# Antibody replacements against nuclear receptor 2C2-associated protein

The target is nuclear receptor 2C2-associated protein: MTHSLVCSETLSRVSSVLNRNTRDFGKKHLFDKNEETCWNSDQGPCQWVMLEFPQCVCVSQLQIQFQGGFSSRRGRLEGSRGTEALCRIVDFYPEDNNSLQTFPVPATKLDRLKVTFEDMSDFFGRVVIYHLRVLGEKE

The starting antibody Fv, with heavy (HC) and light (LC) chains each numbered sequentially: VH: QVQLVQSGAEVKKPGASVKVSCKASGYSLTALSLNWVRQAPGQGLEWMGDIGGSDGDTQYDKKFQGRVTMTRDTSISTAYMELSRLRSDDTAVYYCARRPARAGPGASLGVWGQGTTVTVSS VL: DIQMTQSPSFLSASVGDRVTITCRASQGISSDLAWYQQKPEKAPKRLIYAASRLDSGVPSRFSGSGSGTEFTLTISSLQPEDFATYYCQQSRSTLTTFGQGTKLEIK

A model of the two together, with the target as the first chain:
């Protein structure tokens, strides 16, 4: 049965935060289930989220809700286990709108996950994300 | 629907303090920073500071540091701004405000309280 | 601090006119700029965010443009309800700042 895999013990990092304002726009807002809060990146050609799970998980689905106008046209999902280098899992191609979008992921066992956003709709390369959900099963 | 409702008008003497309240409804004060902005008669908008949503940390404009204290009581969804050692040039309308949902990047303010007039006169 | 300078400070115009208000930032702010309308004894109302995006319910005669350090608010055909004071605000920094305002009055 597919479940949300991010928990309180999951470590997370992001590429950037608008003007380093982590209080209002930081990574925690990706996972707080609050419809009013968001991760708001700074500018750049590439933005990313890195997750480290406390135990190995099997990822099968990704859900992302952007702010329209501040999305990416191309996403890249990479993962690894233990000391292995990150390996590509799948590319995905979000639409530029406000909806919660669902992306299938080949079932992949990992304890580290990197989501990379490229080709942003914003001229300055910013991304605004209200929810990031990583779904699958724990081992 | 999100609303910010502020306490009523105040008349104070120089040297006194004032504490303005701002009650939030339709959202949690732990979600986003709550900002305080004032406007003296016939003048522009002046940002005073904010209190963080999740951590309750404060940031104040240099002009007000040492005189302003921003606090909140999340159990009753109410934020407070206290300004001490009042002077006549502190006469203004004081607003609480926050960013709306779906605001795009940045900290622009789309939800405003109705304002609280504070008059400081001898 | 990022300083915001509006021009003009005061503008007199007639119903039906096209007006433009400008805002200049002391340093680059990308497109992190908002425009507000304020009528006497009322709280400011946000019209535009991210330099060019209309807030919900704002009439299409309002438009915003610009990026970096130079920004404009345009009202394509003034209506009686548009006579007000207009403010820009940079929203890039948590130490946010407002322009000094532009009062738009009927000629």

All structures and outcomes here are a model's predictions, untested by experiment.

## Round 1: HC G106L

HC Gly106, in CDR-H3, grazes the target's Leu18, Phe25 and Asn40. Is G106L likely to harm binding?

Prediction: Yes, severely. The model finds no reliable placement for the antibody. Leucine may need more room than this spot offers, or disturb a loop shape that glycine allows. Glycine stays.

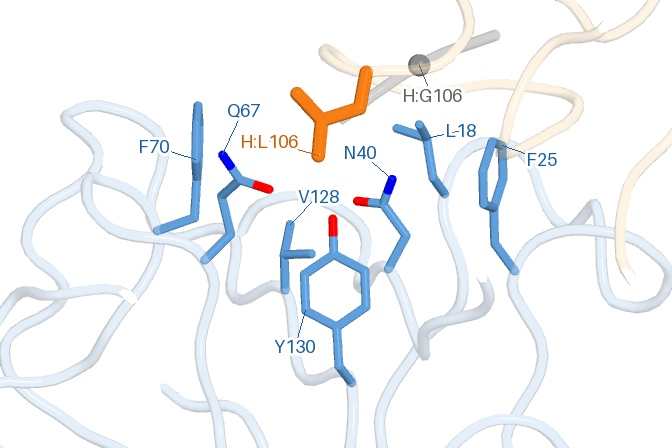
HC G106L overlaid on the earlier pose, with the old residue gray, the new one orange, and target residues including Leu18, Phe25 and Asn40 blue. These views use one predicted model apiece and draw its polar contacts as dashes; only those that persist from model to model count as bonds in the text.

## Round 2: LC R92S

LC Arg92, in CDR-L3, forms a salt bridge with target Asp42 and a backbone hydrogen bond with target Asn19. How would you describe the impact of R92S on binding?

Prediction: Strongly negative, most likely. The docking becomes uncertain, plausibly because short, neutral serine cannot replace the charge pairing. Arginine is kept.

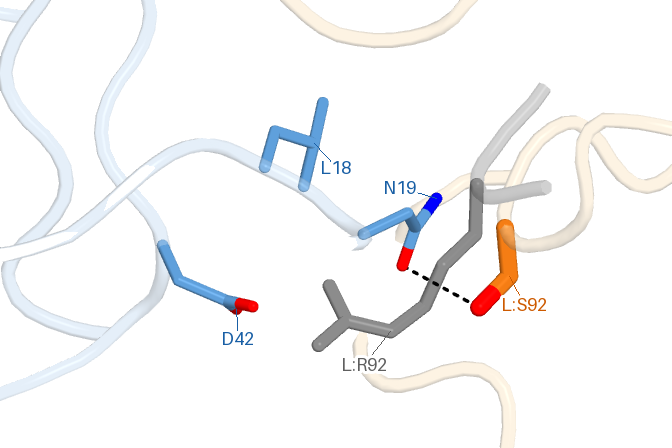
LC R92S beside target Leu18, Asn19 and Asp42.

## Round 3: HC S33N

HC Ser33, in CDR-H1, hydrogen-bonds to the target's Arg23 and Asp24. Would you say S33N raises, lowers or preserves binding?

Prediction: Lowers it. No dependable complex emerges. Asparagine can also form hydrogen bonds, but its extra length may put them out of register. Serine remains.

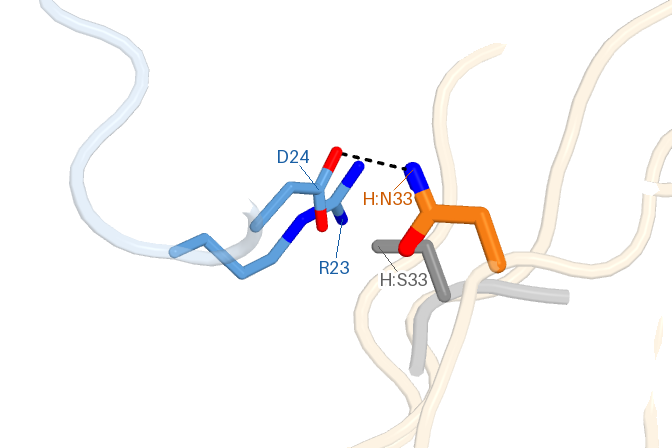
HC S33N with target Arg23 and Asp24.

## Round 4: LC S30I

LC Ser30, in CDR-L1, hydrogen-bonds to target Gln43 and rests against target Phe124. Does S30I make the antibody stickier?

Prediction: Yes, stickier. Isoleucine gives up the hydrogen bond and lies against both residues, suggesting that nonpolar contact is worth more here. This variant becomes the running best.

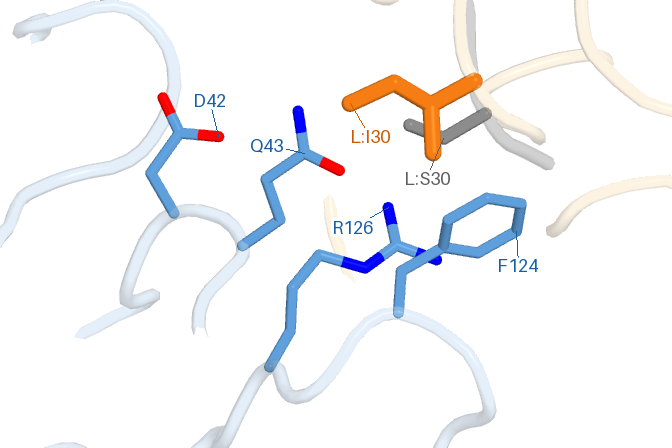
LC S30I among target Asp42, Gln43, Phe124 and Arg126.

## Round 5: HC A31H

Consider A31H in CDR-H1, where HC Ala31 only brushes the target's Asn34 and Thr37. Does it raise, lower or preserve binding?

Prediction: Preserves it. Histidine leans on Asn34 and hydrogen-bonds to it, but HC Arg99 loses its packing with target Phe25, as does LC Ser31 with target Phe124. Gains and losses may cancel, and the replacement is not kept.

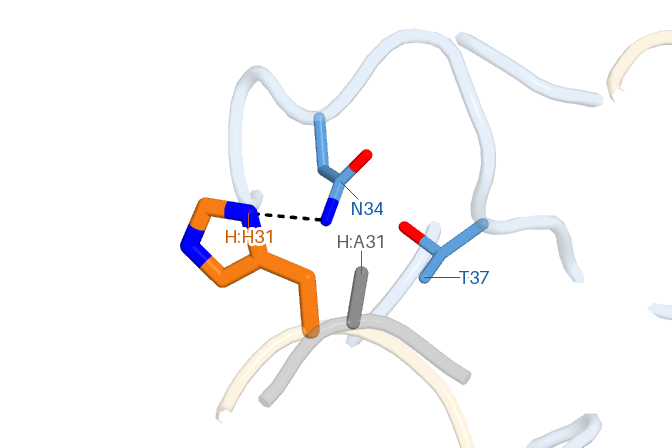
HC A31H near target Asn34 and Thr37.

## Round 6: HC L32F

HC Leu32, also in CDR-H1, makes faint contact with the target's Glu36 and Thr37. Is L32F worth making?

Prediction: Probably not; binding is expected to fall sharply. The model cannot settle on a complex. Leucine's slight contacts do not explain this, though a rigid aromatic ring might distort the loop. Leucine stays.

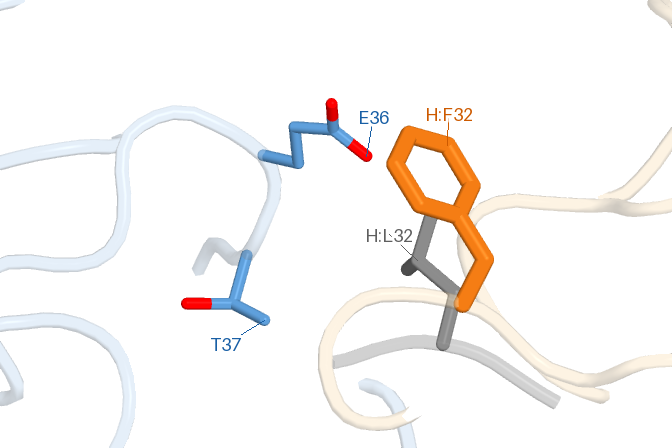
HC L32F overlaid on the earlier pose, beside target Glu36 and Thr37.

## Round 7: HC G106A

In the running best, HC Gly106 makes a backbone hydrogen bond to target Asn40. Is G106A, which adds a methyl group, likely to be harmful?

Prediction: Yes, very harmful. There is no trustworthy docked structure, and glycine is retained. Such a cost for a single methyl suggests a very close fit or a backbone conformation that favors glycine.

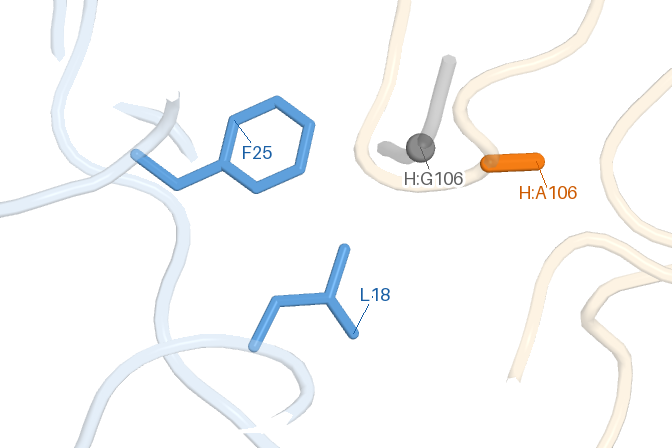
HC G106A with target Leu18 and Phe25.

## Round 8: HC G104H/G106V and LC A50Y

In CDR-H3, HC Gly104 skims the target's Asn40, Gln67 and Phe70, while the HC Gly106 backbone bonds to Asn40. LC Ala50, in CDR-L2, just reaches Phe70. How would you describe the joint impact of HC G104H/G106V and LC A50Y?

Prediction: Negative, most likely, so none is carried forward. HC His104 finds no lasting partner, and HC Val106 only grazes target Phe25 and Arg126. LC Tyr50 lies against target Phe70, Asp122 and Arg126, hydrogen-bonding to Asp122. HC Pro105 gains a backbone bond to Asn40, while LC Ser31 loses its hold on target Phe124 and Arg126. Losing Gly106 may be the cost, perhaps cushioned by tyrosine, but the effects cannot be separated.

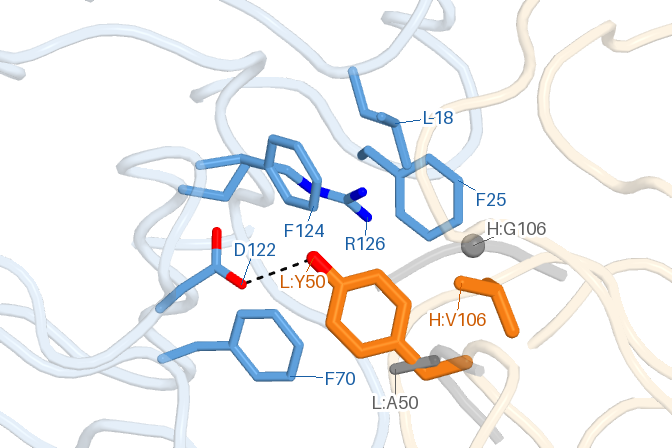
LC A50Y and HC G106V with target residues including Phe25, Phe70, Asp122 and Arg126.

## Round 9: HC A101R

HC Ala101, in CDR-H3, has only a glancing contact with target Tyr130. Will A101R raise, lower or preserve binding?

Prediction: Raise it. Arginine lies along target Glu35, forming a salt bridge and a hydrogen bond to its backbone. HC Arg102 also gains packing with target Asn98, and LC Arg92 with target Asn19. A long, positive side chain probably suits the target's acidic Glu35 and Glu36. The replacement joins LC S30I in the running best.

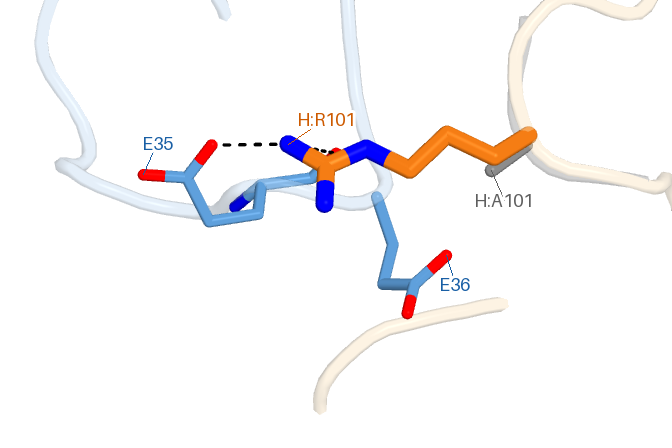
HC A101R beside target Glu35 and Glu36.

## Round 10: LC I30S

LC Ile30 sits against the target's Gln43 and Phe124. With HC Arg101 in place, does returning to serine through I30S make the antibody stickier?

Prediction: No, much less sticky. Serine keeps only a faint contact with Gln43. HC Asp57 also loses its backbone hydrogen bond with target Arg23, and HC Arg102 its packing with target Asn98. Nonpolar bulk again seems to matter at this position, and isoleucine stays.

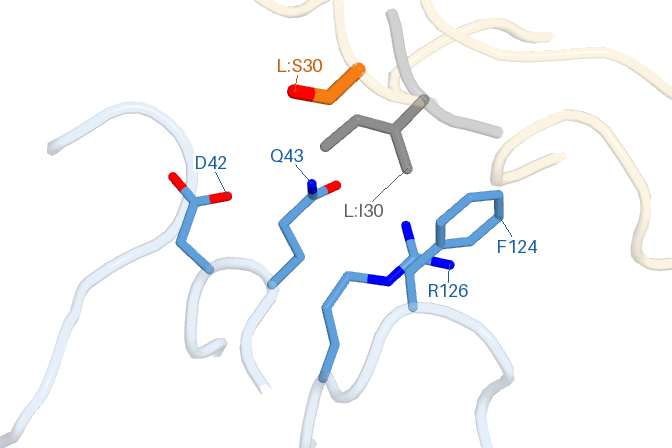
LC I30S among target Asp42, Gln43, Phe124 and Arg126.

## Round 11: HC R99K/G106I and LC T94S

HC Arg99, in CDR-H3, rests on target Phe25 and hydrogen-bonds to the backbone of target Glu36. HC Gly106 bonds to target Asn40, and LC Thr94, in CDR-L3, meets target Asn21. Consider HC R99K/G106I with LC T94S. Do they raise, lower or preserve binding?

Prediction: They lower it greatly. The antibody can no longer be placed reliably, and all three are dropped. Earlier rounds make G106I the likeliest cause, although the two conservative replacements may contribute.

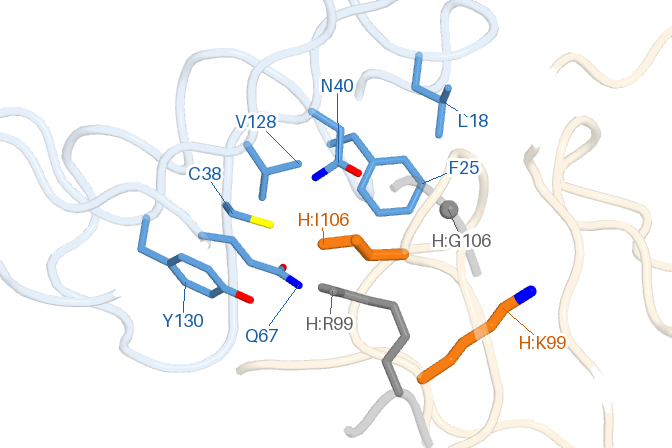
HC R99K/G106I overlaid on the earlier pose, with target residues including Leu18, Phe25 and Asn40.

## Round 12: HC A107L

HC Ala107, in CDR-H3, lightly touches target Phe25. Is A107L worth it?

Prediction: Probably, yes; a gain in binding is expected. Leucine settles against the target's helical Asp24 and Phe25. Better coverage of the aromatic ring plausibly outweighs the loss of HC Asp57's backbone hydrogen bond with target Arg23. This becomes the running best.

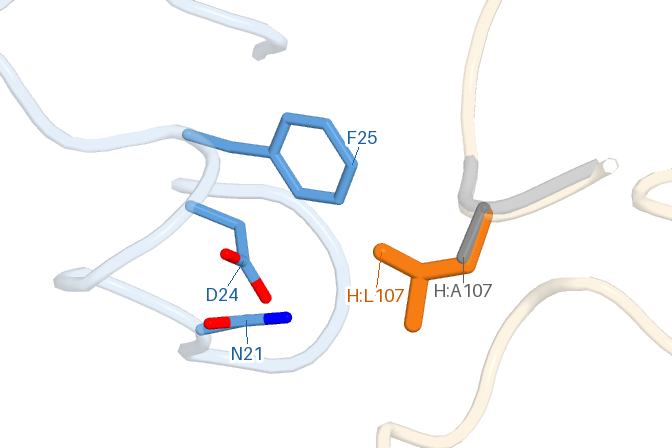
HC A107L near target Asn21, Asp24 and Phe25.

## Round 13: LC I30V

LC Ile30 still contacts the target's Gln43 and Phe124. Is I30V, which removes one carbon, likely to harm binding?

Prediction: No, likely neutral. Valine meets the same two residues, so a smaller branched side chain appears sufficient. The running best keeps isoleucine.

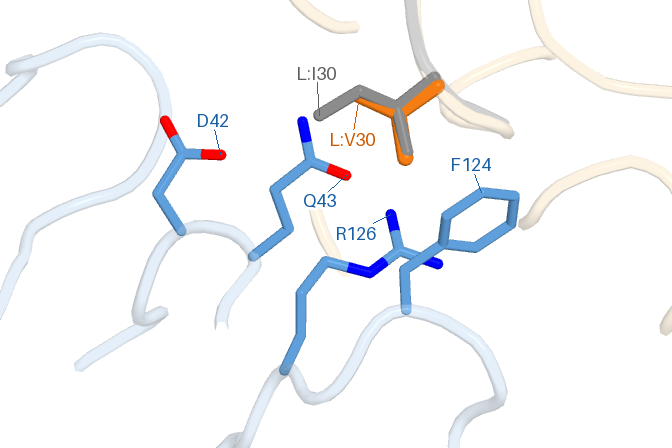
LC I30V with target Asp42, Gln43, Phe124 and Arg126.

## Round 14: HC A103G and LC I30V/L95P

HC Ala103, in CDR-H3, brushes target Gln67 and Tyr130. LC Ile30 lies against target Gln43 and Phe124, and LC Leu95, in CDR-L3, has no persistent target contact. What impact would you expect from HC A103G with LC I30V/L95P?

Prediction: Positive, most likely, and all three are kept. Contacts at the replaced positions are unchanged. Elsewhere, HC Arg99 gains a salt bridge with target Asp24, which loses its hydrogen bond to HC Ser33. HC Arg101 and Arg102 lose packing with target Glu36 and Asn98, respectively. Since I30V alone looks neutral, glycine or proline may be adjusting the loops, but neither can be credited individually.

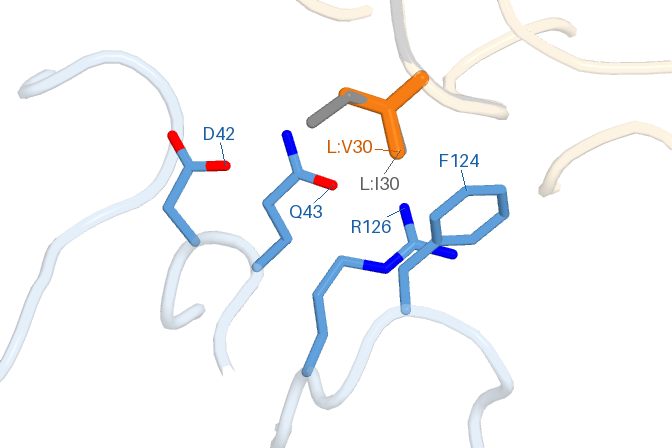
LC I30V in the combined variant, beside target Asp42, Gln43, Phe124 and Arg126.

## Round 15: LC S93Q

LC Ser93, in CDR-L3, hydrogen-bonds to target Asn19. Would you say S93Q raises, lowers or preserves binding?

Prediction: Preserves it. Glutamine only skims Asn19, and LC Arg92 loses its backbone bond to that residue. These bonds may add little, perhaps because water can replace them. Serine stays.

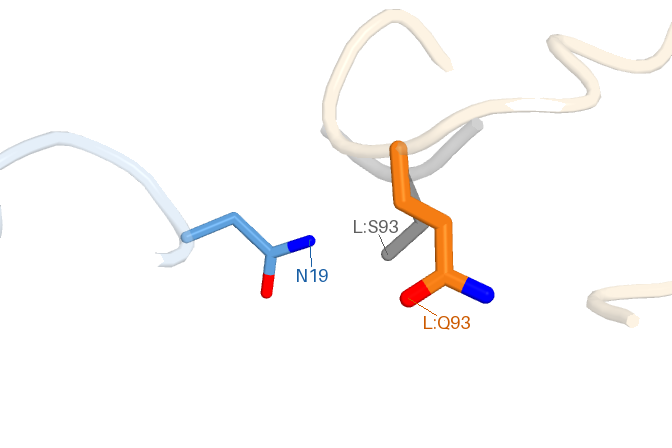
LC S93Q beside target Asn19.

## The overall best design

The round 14 design ranks highest, with predicted binding far better than the start's. It carries HC A101R/A103G/A107L and LC S30V/L95P.

Its sequence: VH: QVQLVQSGAEVKKPGASVKVSCKASGYSLTALSLNWVRQAPGQGLEWMGDIGGSDGDTQYDKKFQGRVTMTRDTSISTAYMELSRLRSDDTAVYYCARRPRRGGPGLSLGVWGQGTTVTVSS VL: DIQMTQSPSFLSASVGDRVTITCRASQGIVSDLAWYQQKPEKAPKRLIYAASRLDSGVPSRFSGSGSGTEFTLTISSLQPEDFATYYCQQSRSTPTTFGQGTKLEIK

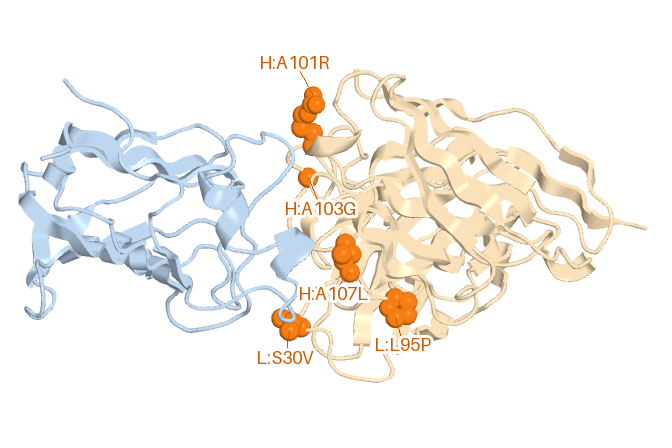
The final complex, with the target pale blue, the antibody pale orange, and side chains that differ from the start as orange spheres.

## What does this target want from a binder?

The predictions favor nonpolar side chains beside the target's aromatic rings: isoleucine or valine at LC 30 for Phe124, and leucine at HC 107 for Phe25. They also favor arginine near its acidic residues, at LC 92 for Asp42 and at HC 101 for Glu35 or, in the final model, Glu36.

Other modelled contacts help carry the interface, though none is tested alone. HC Asp50, Arg98 and Arg99 pair with target Arg23, Glu36 and Asp24, respectively. LC Asp32 pairs with target Arg126, and HC Pro105 covers target Phe70 and Val128.

Above all, the predictions favor glycine at HC 106, since every variant lacking it fares worse. They also argue against serine at LC 30 or LC 92, phenylalanine at HC 32 and asparagine at HC 33.